Engineer: The target, an Immunity protein 40 domain-containing protein from Burkholderiales, presents a helix beside strands, with nonpolar side chains among charged ones. How does a binder cover the greasy parts without stranding polar groups away from water?

The target sequence is: MSISKVLELYARSGRSLIDNGLNEAALPIAVAETALELFAQQRWRVLGGDVYHLTEDGRFESTYEDWFYEGDDVDASITVARDFIRSLNGRTGYVVFVVAEK

The starting minibinder, of 71 residues, is: RPLTESERTRYGGRQLTEEQKRELVRALLKVSELVPDERVLEFAIGLFTALGIADDVIEELLRRFREIKAQ

Co-folded model of the target and the binder:
């Protein structure tokens, strides 16, 4: 059962955007590839995502870096997402994923 | 970040079978063994929203979780 592993990853490593008024959750960039492996195991398509910076006062600010995948292939969506995440190499920051169960 | 049209479509959202609902509630219960219940509920909302689950279904899953925890 991998859904509990996804939820556990978010609960241990994630941050909620509820204080920003968004019903979303972010993961550190360093954790993002682990999340993609779990999404792949669940056969979820990763539709895209957005990058945030956490300011010194604890607020999320969008960096306006994002990606989208509009196809219908799970493995392709994971590859596109992984390539994008790797392009962020070495940065501190957070990613909000948008996913769909196929 | 403002919601895209595809994200707004998610809020009109998926219904789930009873079996799917039970599986998700079991996942919430399993994670609640590792972290406080408020963390579980907070991230459950975000995850289920990302999966496109209808808001009324999400509220039902959280209600079931709370009811079991209250036993």
């Amino acid at each position: 059962m991998s859904i509990s592993k996804v939820l556990e990853l978010y609960a241990r490593s994630g941050r909620s955007l509820i204080d920003n008024g968004l019903n979303e959750a972010a993961l550190p960039i360093a954790v993002a590839e682990t999340a993609l492996e779990l999404f792949a195991q669940q056969r979820w398509r990763v539709l895209g995502g957005d990058v945030y910076h956490l300011t010194e006062d604890g607020r999320f600010e969008s960096t306006y870096e994002d990606w989208f995948y509009e196809g219908d292939d799970v493995d392709a969506s994971i590859t596109v997402a992984r390539d994008f995440i790797r392009s962020l190499n070495g940065r501190t920051g957070y990613v909000v994923f948008v996913v769909a169960e196929k | 970040r403002p919601l895209t049209e595809s994200e707004r479509t998610r809020y009109g959202g998926r219904q789930l079978t009873e079996e799917q609902k039970r599986e998700l509630v079991r996942a919430l219960l399993k994670v609640s063994e590792l972290v406080p219940d408020e963390r579980v509920l907070e991230f459950a909302i975000g995850l289920f929203t990302a999966l496109g689950i209808a808001d009324d279904v999400i509220e039902e899953l959280l209600r079931r979780f709370r009811e079991i925890k209250a036993q």

Analyst: Every structure and outcome here is computed, and none is measured in an assay. Each step mutates the binder and is compared with the reference, the best design so far.

Engineer: Take E7D+L34Y. Binder Glu7 grazes target Val98, and binder Leu34 rests against target Glu8. What happens?

Analyst: The pair is about level by the score, so the start remains the reference. Asp7 has no stable contact, Tyr34 only brushes target Glu8, and the binder shifts. Neither mutation can be judged separately.

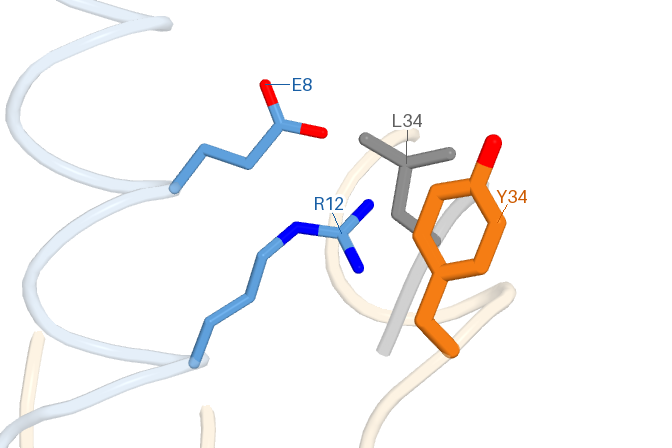
L34Y is shown near target Glu8 and Arg12, with the old side chain gray, the new one orange and target residues blue. Only one of the repeated predictions is pictured each time, with dashes for its possible hydrogen bonds; only those that persist from model to model count as bonds in the text.

Engineer: What about K30E? Lys30, in binder helix 2, just reaches target Ser4.

Analyst: It is superior by the score and becomes the reference. Glu30 hydrogen-bonds to target Ser4. A carboxylate is a good acceptor for a serine hydroxyl, which probably explains the gain.

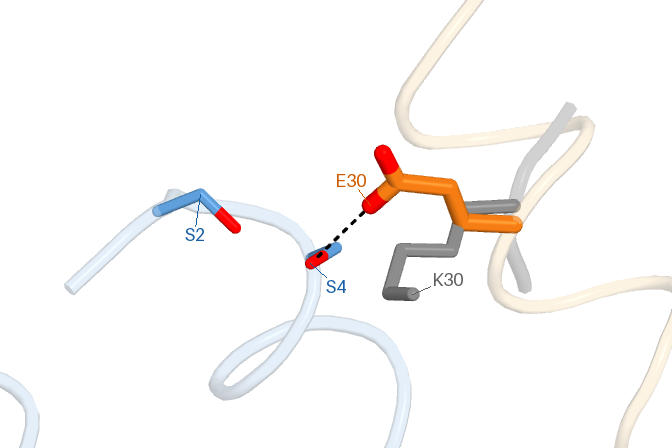
K30E is shown with target Ser2 and Ser4.

Engineer: And F43G? Phe43, in binder helix 3, lies against target Tyr10, Ala11, Gly14, Arg15, Ser16 and Ala25.

Analyst: By the score it is far superior, and it is carried forward. Gly43 hardly meets the target, but binder Leu28 now reaches target Leu7, and binder Leu47 reaches target Tyr10. Glycine usually costs helix stability, so the ring may have been obstructing a better fit despite its many contacts.

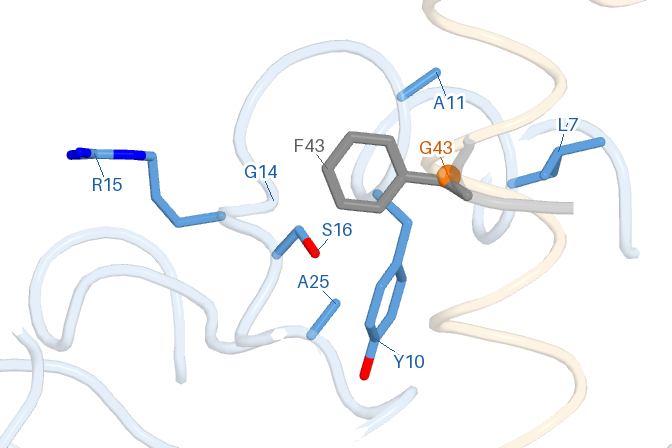
F43G is shown among target residues including Leu7, Tyr10, Ala11 and Gly14.

Engineer: How does S6Y+G43W fare? Binder Ser6 has no regular partner, while Gly43 skims target Leu7, Tyr10 and Ala11.

Analyst: It is far inferior by the score. Tyr6 lies on the target strands, Trp43 covers much of the old phenylalanine site, and binder Arg39 loses its hydrogen bonds to the target backbone. Renewed crowding at 43 is plausible, though the pair does not isolate it.

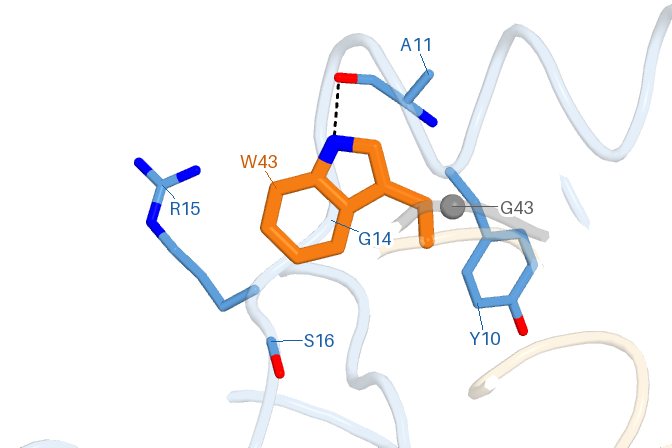
G43W is shown against target Tyr10, Ala11, Gly14, Arg15 and Ser16.

Engineer: R14D changes a binder loop arginine that forms a salt bridge with target Glu101. What follows?

Analyst: The variant is inferior by the score. Asp14 finds no lasting contact. The likely cost is replacing an attractive charge pair with two negative groups.

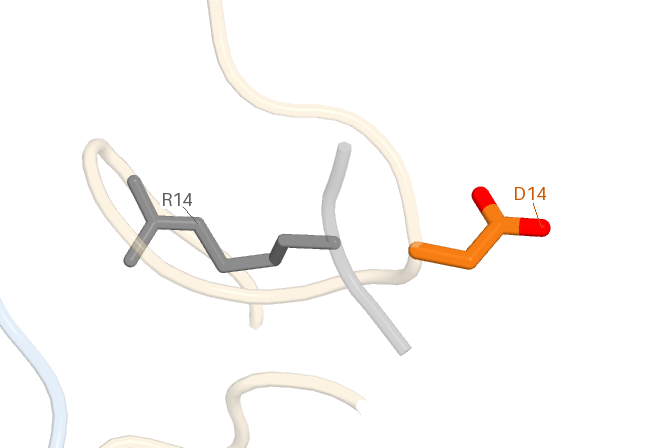
R14D is shown with the old binder laid onto the new pose and no target residue close enough to draw.

Engineer: Consider R39E+G43L. Binder Arg39 hydrogen-bonds to the backbone of target Ala11 and Gly14, and Gly43 lightly meets the target helix.

Analyst: Together they are far inferior by the score. Glu39 has no steady partner, while Leu43 presses on target Tyr10, Ala11, Gly14 and Arg15. Glutamate cannot donate arginine's hydrogen bonds, and leucine restores bulk, so either could contribute.

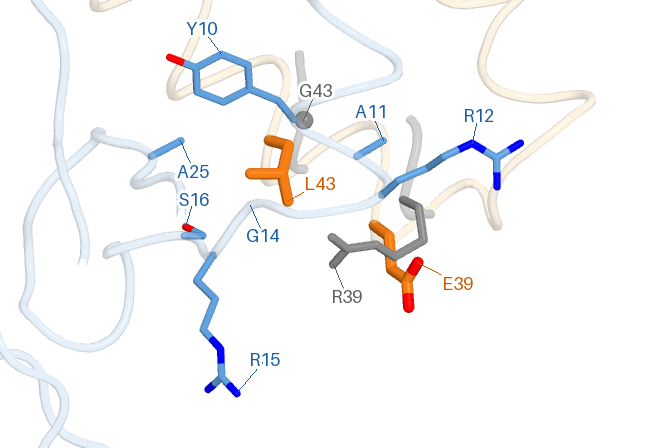
G43L and R39E are shown near target Tyr10, Ala11, Arg12 and Gly14.

Engineer: What does A50T do? The backbone of binder Ala50 hydrogen-bonds to that of target Val99.

Analyst: It comes out inferior by the score. Thr50 only grazes target Phe97 and Val99, and the backbone bond is gone. Its branched side chain may keep the main chains apart.

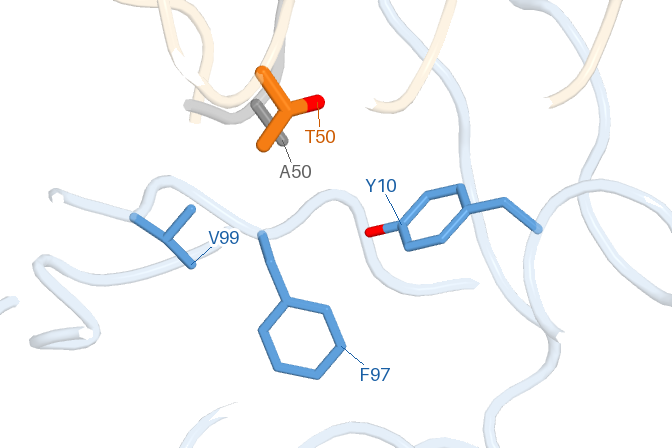
A50T is shown with target Tyr10, Phe97 and Val99.

Engineer: And A44L+L47I? Binder Ala44 brushes target Leu7, and binder Leu47 nestles among target Val6, Leu7, Tyr10 and Trp44.

Analyst: This step is far inferior by the score. Leu44 still scarcely meets target Leu7, and Ile47 loses target Trp44. Branching closer to the backbone may suit this patch poorly, but the added bulk at 44 could also matter.

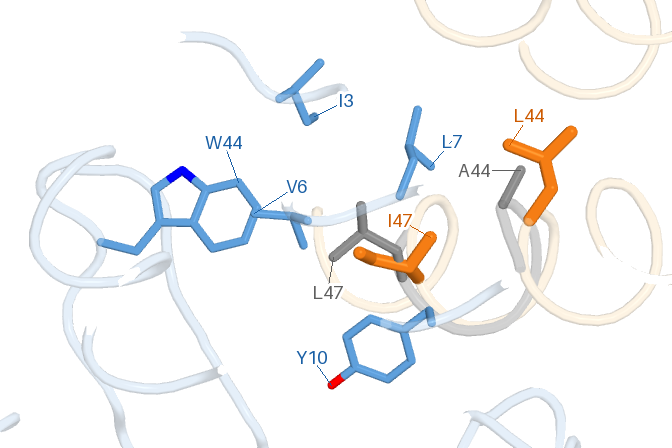
L47I and A44L are shown with target Ile3, Val6, Leu7, Tyr10 and Trp44.

Engineer: Suppose L47Y alone replaces that binder leucine in its nonpolar patch.

Analyst: Tyrosine is far inferior by the score. It keeps the same target neighbours, but binder Ala50 loses its backbone bond and binder Leu24 leaves target Ile3. The larger ring seems to fit at the expense of the surrounding interface.

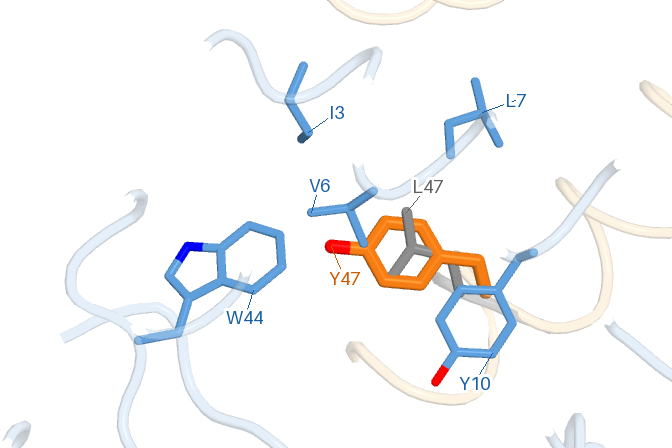
L47Y is shown among target Ile3, Val6, Leu7, Tyr10 and Trp44.

Engineer: What of L51T? Binder Leu51 sits against target Trp44, Val99 and Glu101.

Analyst: By the score it is far inferior. The binder cannot be placed reliably, so there are no new contacts to interpret. Threonine is presumably too short and polar to cover that surface.

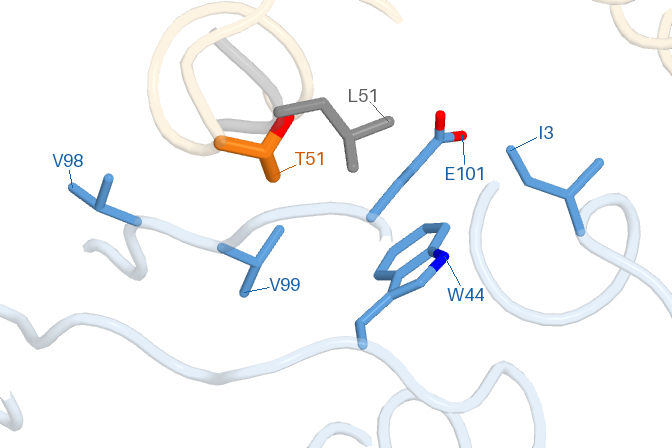
L51T is shown laid onto the earlier design's pose, near target Trp44, Val99 and Glu101.

Engineer: Take A27V+A50F. Binder Ala27 skims target Ile3, Ser4 and Leu7, and Ala50 makes the backbone bond to target Val99.

Analyst: The combination is far inferior by the score. Val27 contacts target Ile3 and Ser4, and Phe50 contacts target Tyr10 and Val99, but the backbone bond and binder Glu30's hydrogen bond disappear. As with threonine, a larger residue at 50 may prevent close approach, although Val27 could share the blame.

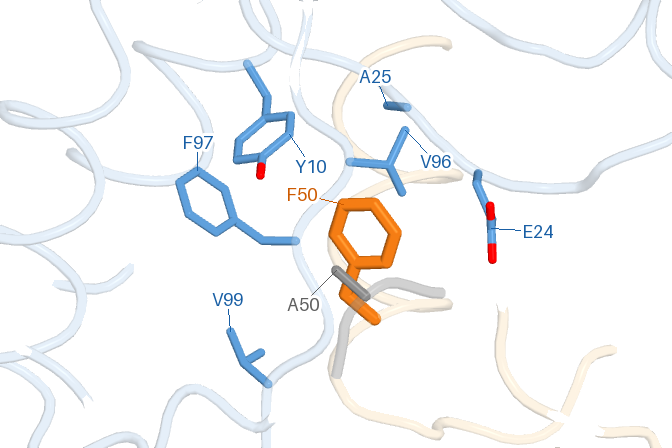
A50F is shown with target residues including Tyr10, Phe97 and Val99.

Engineer: How about L47E, at the binder leucine touching target Val6, Leu7, Tyr10 and Trp44?

Analyst: It is far inferior by the score. The pose moves, and Glu47 loses target Tyr10 while hydrogen-bonding to the backbone of target Leu7. That bond probably cannot repay the cost of taking a charge out of water.

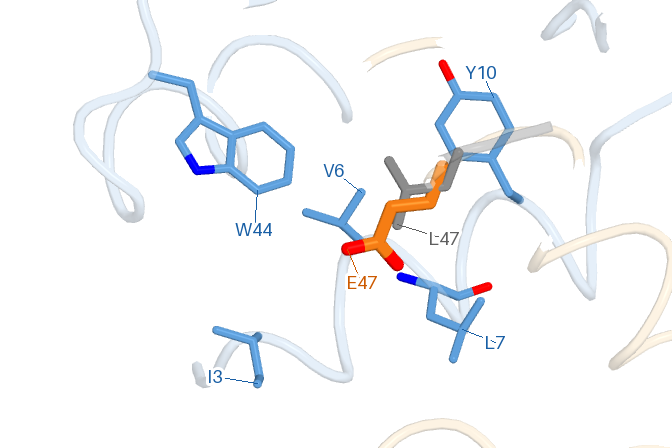
L47E is shown beside target Ile3, Val6, Leu7, Tyr10 and Trp44.

Engineer: And L34I? In this reference, binder Leu34 makes only glancing contact with target Glu8 and Arg12.

Analyst: The two are comparable by the score, and the reference stays. Ile34 makes a backbone hydrogen bond with target Arg12, to no evident benefit. This position appears tolerant.

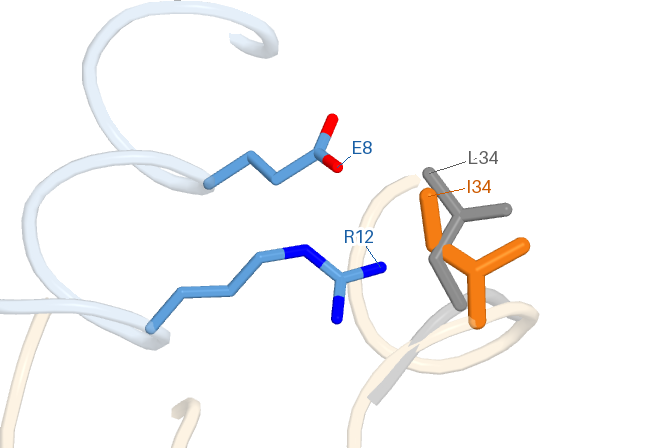
L34I is shown with target Glu8 and Arg12.

Engineer: V31A changes the binder valine lying across target Ser4, Leu7 and Glu8. How does it rank?

Analyst: Alanine is inferior by the score. It retains only target Leu7, suggesting that valine's methyl groups fill useful space between the helices.

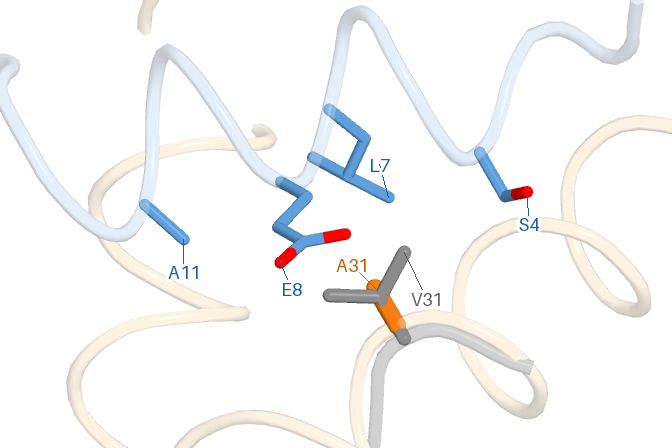
V31A is shown against target Ser4, Leu7, Glu8 and Ala11.

Engineer: What about S6L+R39V? Binder Ser6 lacks a steady contact, while Arg39 bonds to the backbone of target Ala11 and Gly14.

Analyst: The pair is superior by the score and becomes the reference. Leu6 meets target Leu47, as do binder Glu5 and Thr9, and Glu5 forms a salt bridge with target Arg45. Val39 rests on target Ala11 without the hydrogen bonds. Better seating of binder helix 1 on the strands may explain the gain, but neither mutation earns sole credit.

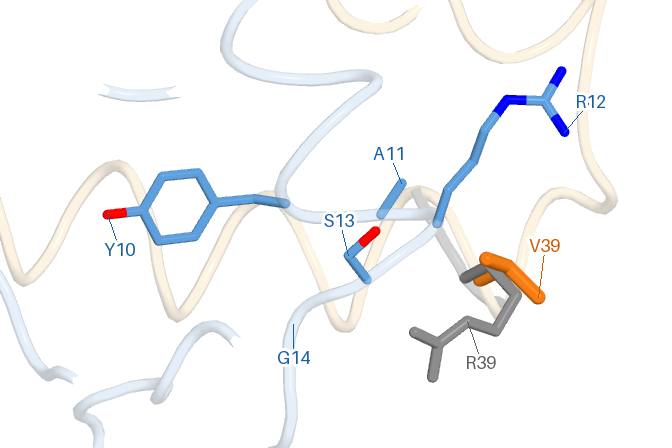
R39V is shown beside target Tyr10 through Gly14.

Engineer: Consider L6K+V31A. Binder Leu6 touches target Leu47, and Val31 still spans target Ser4, Leu7 and Glu8.

Analyst: The result is about even by the score, so neither is kept. Lys6 stretches over the strands and forms salt bridges with target Asp50 and Asp66, while Ala31 again holds only target Leu7. Since V31A alone is inferior in the earlier reference, the lysine may be offsetting its cost.

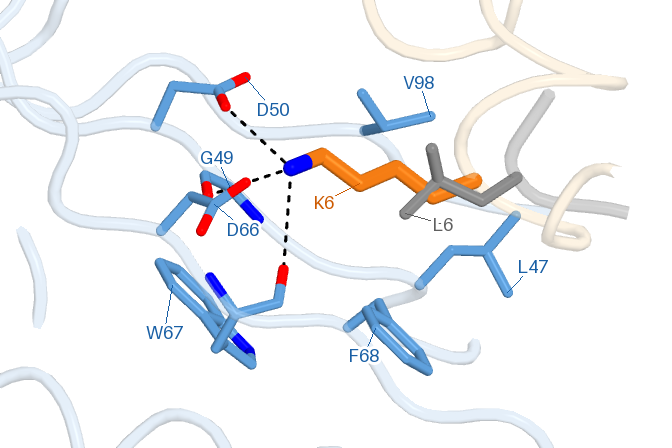
L6K is shown with target residues including Leu47, Asp50, Asp66 and Phe68.

Engineer: And V31N+D55A? Binder Val31 lies on the target helix, and Asp55, in binder helix 4, hydrogen-bonds to target Asn23.

Analyst: That variant is far inferior by the score, and no dependable arrangement of the complex emerges. A polar amide beside target Leu7 and the removal of a hydrogen-bond acceptor could both hurt, but their shares are unknown.

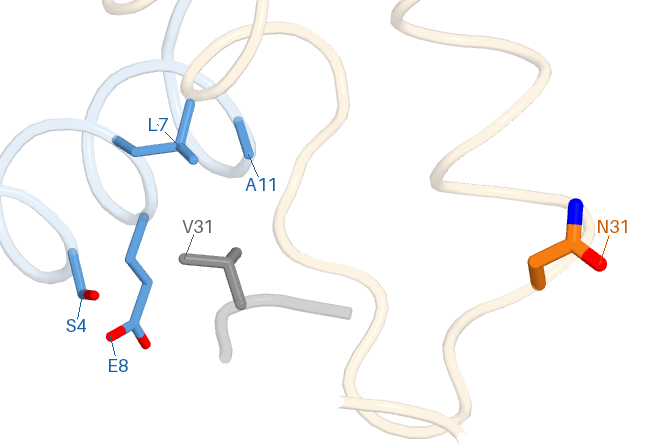
V31N is shown laid onto the earlier design's pose, near target Ser4, Leu7, Glu8 and Ala11.

Engineer: Which design ranks highest overall?

Analyst: The one carrying S6L+K30E+R39V+F43G. It is far superior to the start by the score, and its interface is predicted with confidence.

Its sequence is: RPLTELERTRYGGRQLTEEQKRELVRALLEVSELVPDEVVLEGAIGLFTALGIADDVIEELLRRFREIKAQ

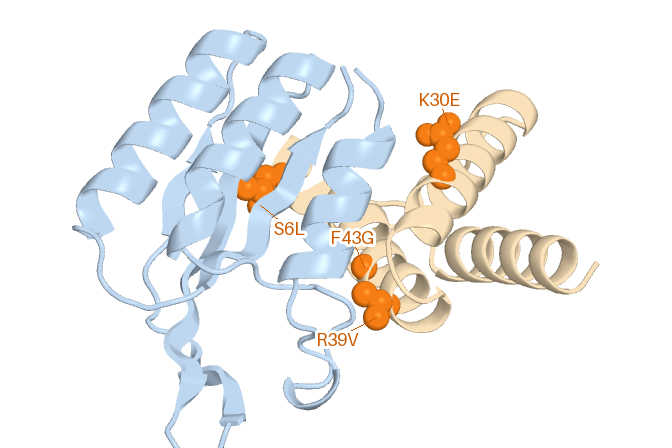
The whole final complex is shown with the target pale blue, the binder pale orange and side chains that differ from the start as orange spheres.

Engineer: So what does this target want from a binder?

Analyst: The predictions favor a closely fitted nonpolar centre: binder Leu47 against the target helix and Trp44, binder Leu51 against target Trp44 and Val99, and binder Val31 across target Leu7. They also favor small binder residues nearby, glycine at 43 and alanine at 50, where the backbone bonds to target Val99.

Around that centre, they favor binder Glu30 facing target Ser4 and binder Arg14 facing target Glu101. Binder Leu6 and Val39 are supported as a pair, while position 34 seems permissive. They disfavor charge or an aromatic ring at binder position 47, a short polar residue at 51, an acid at 14, and trimming 31 without compensation. Bulk at 43 or 50 also looks best avoided, even where it touches more of the target.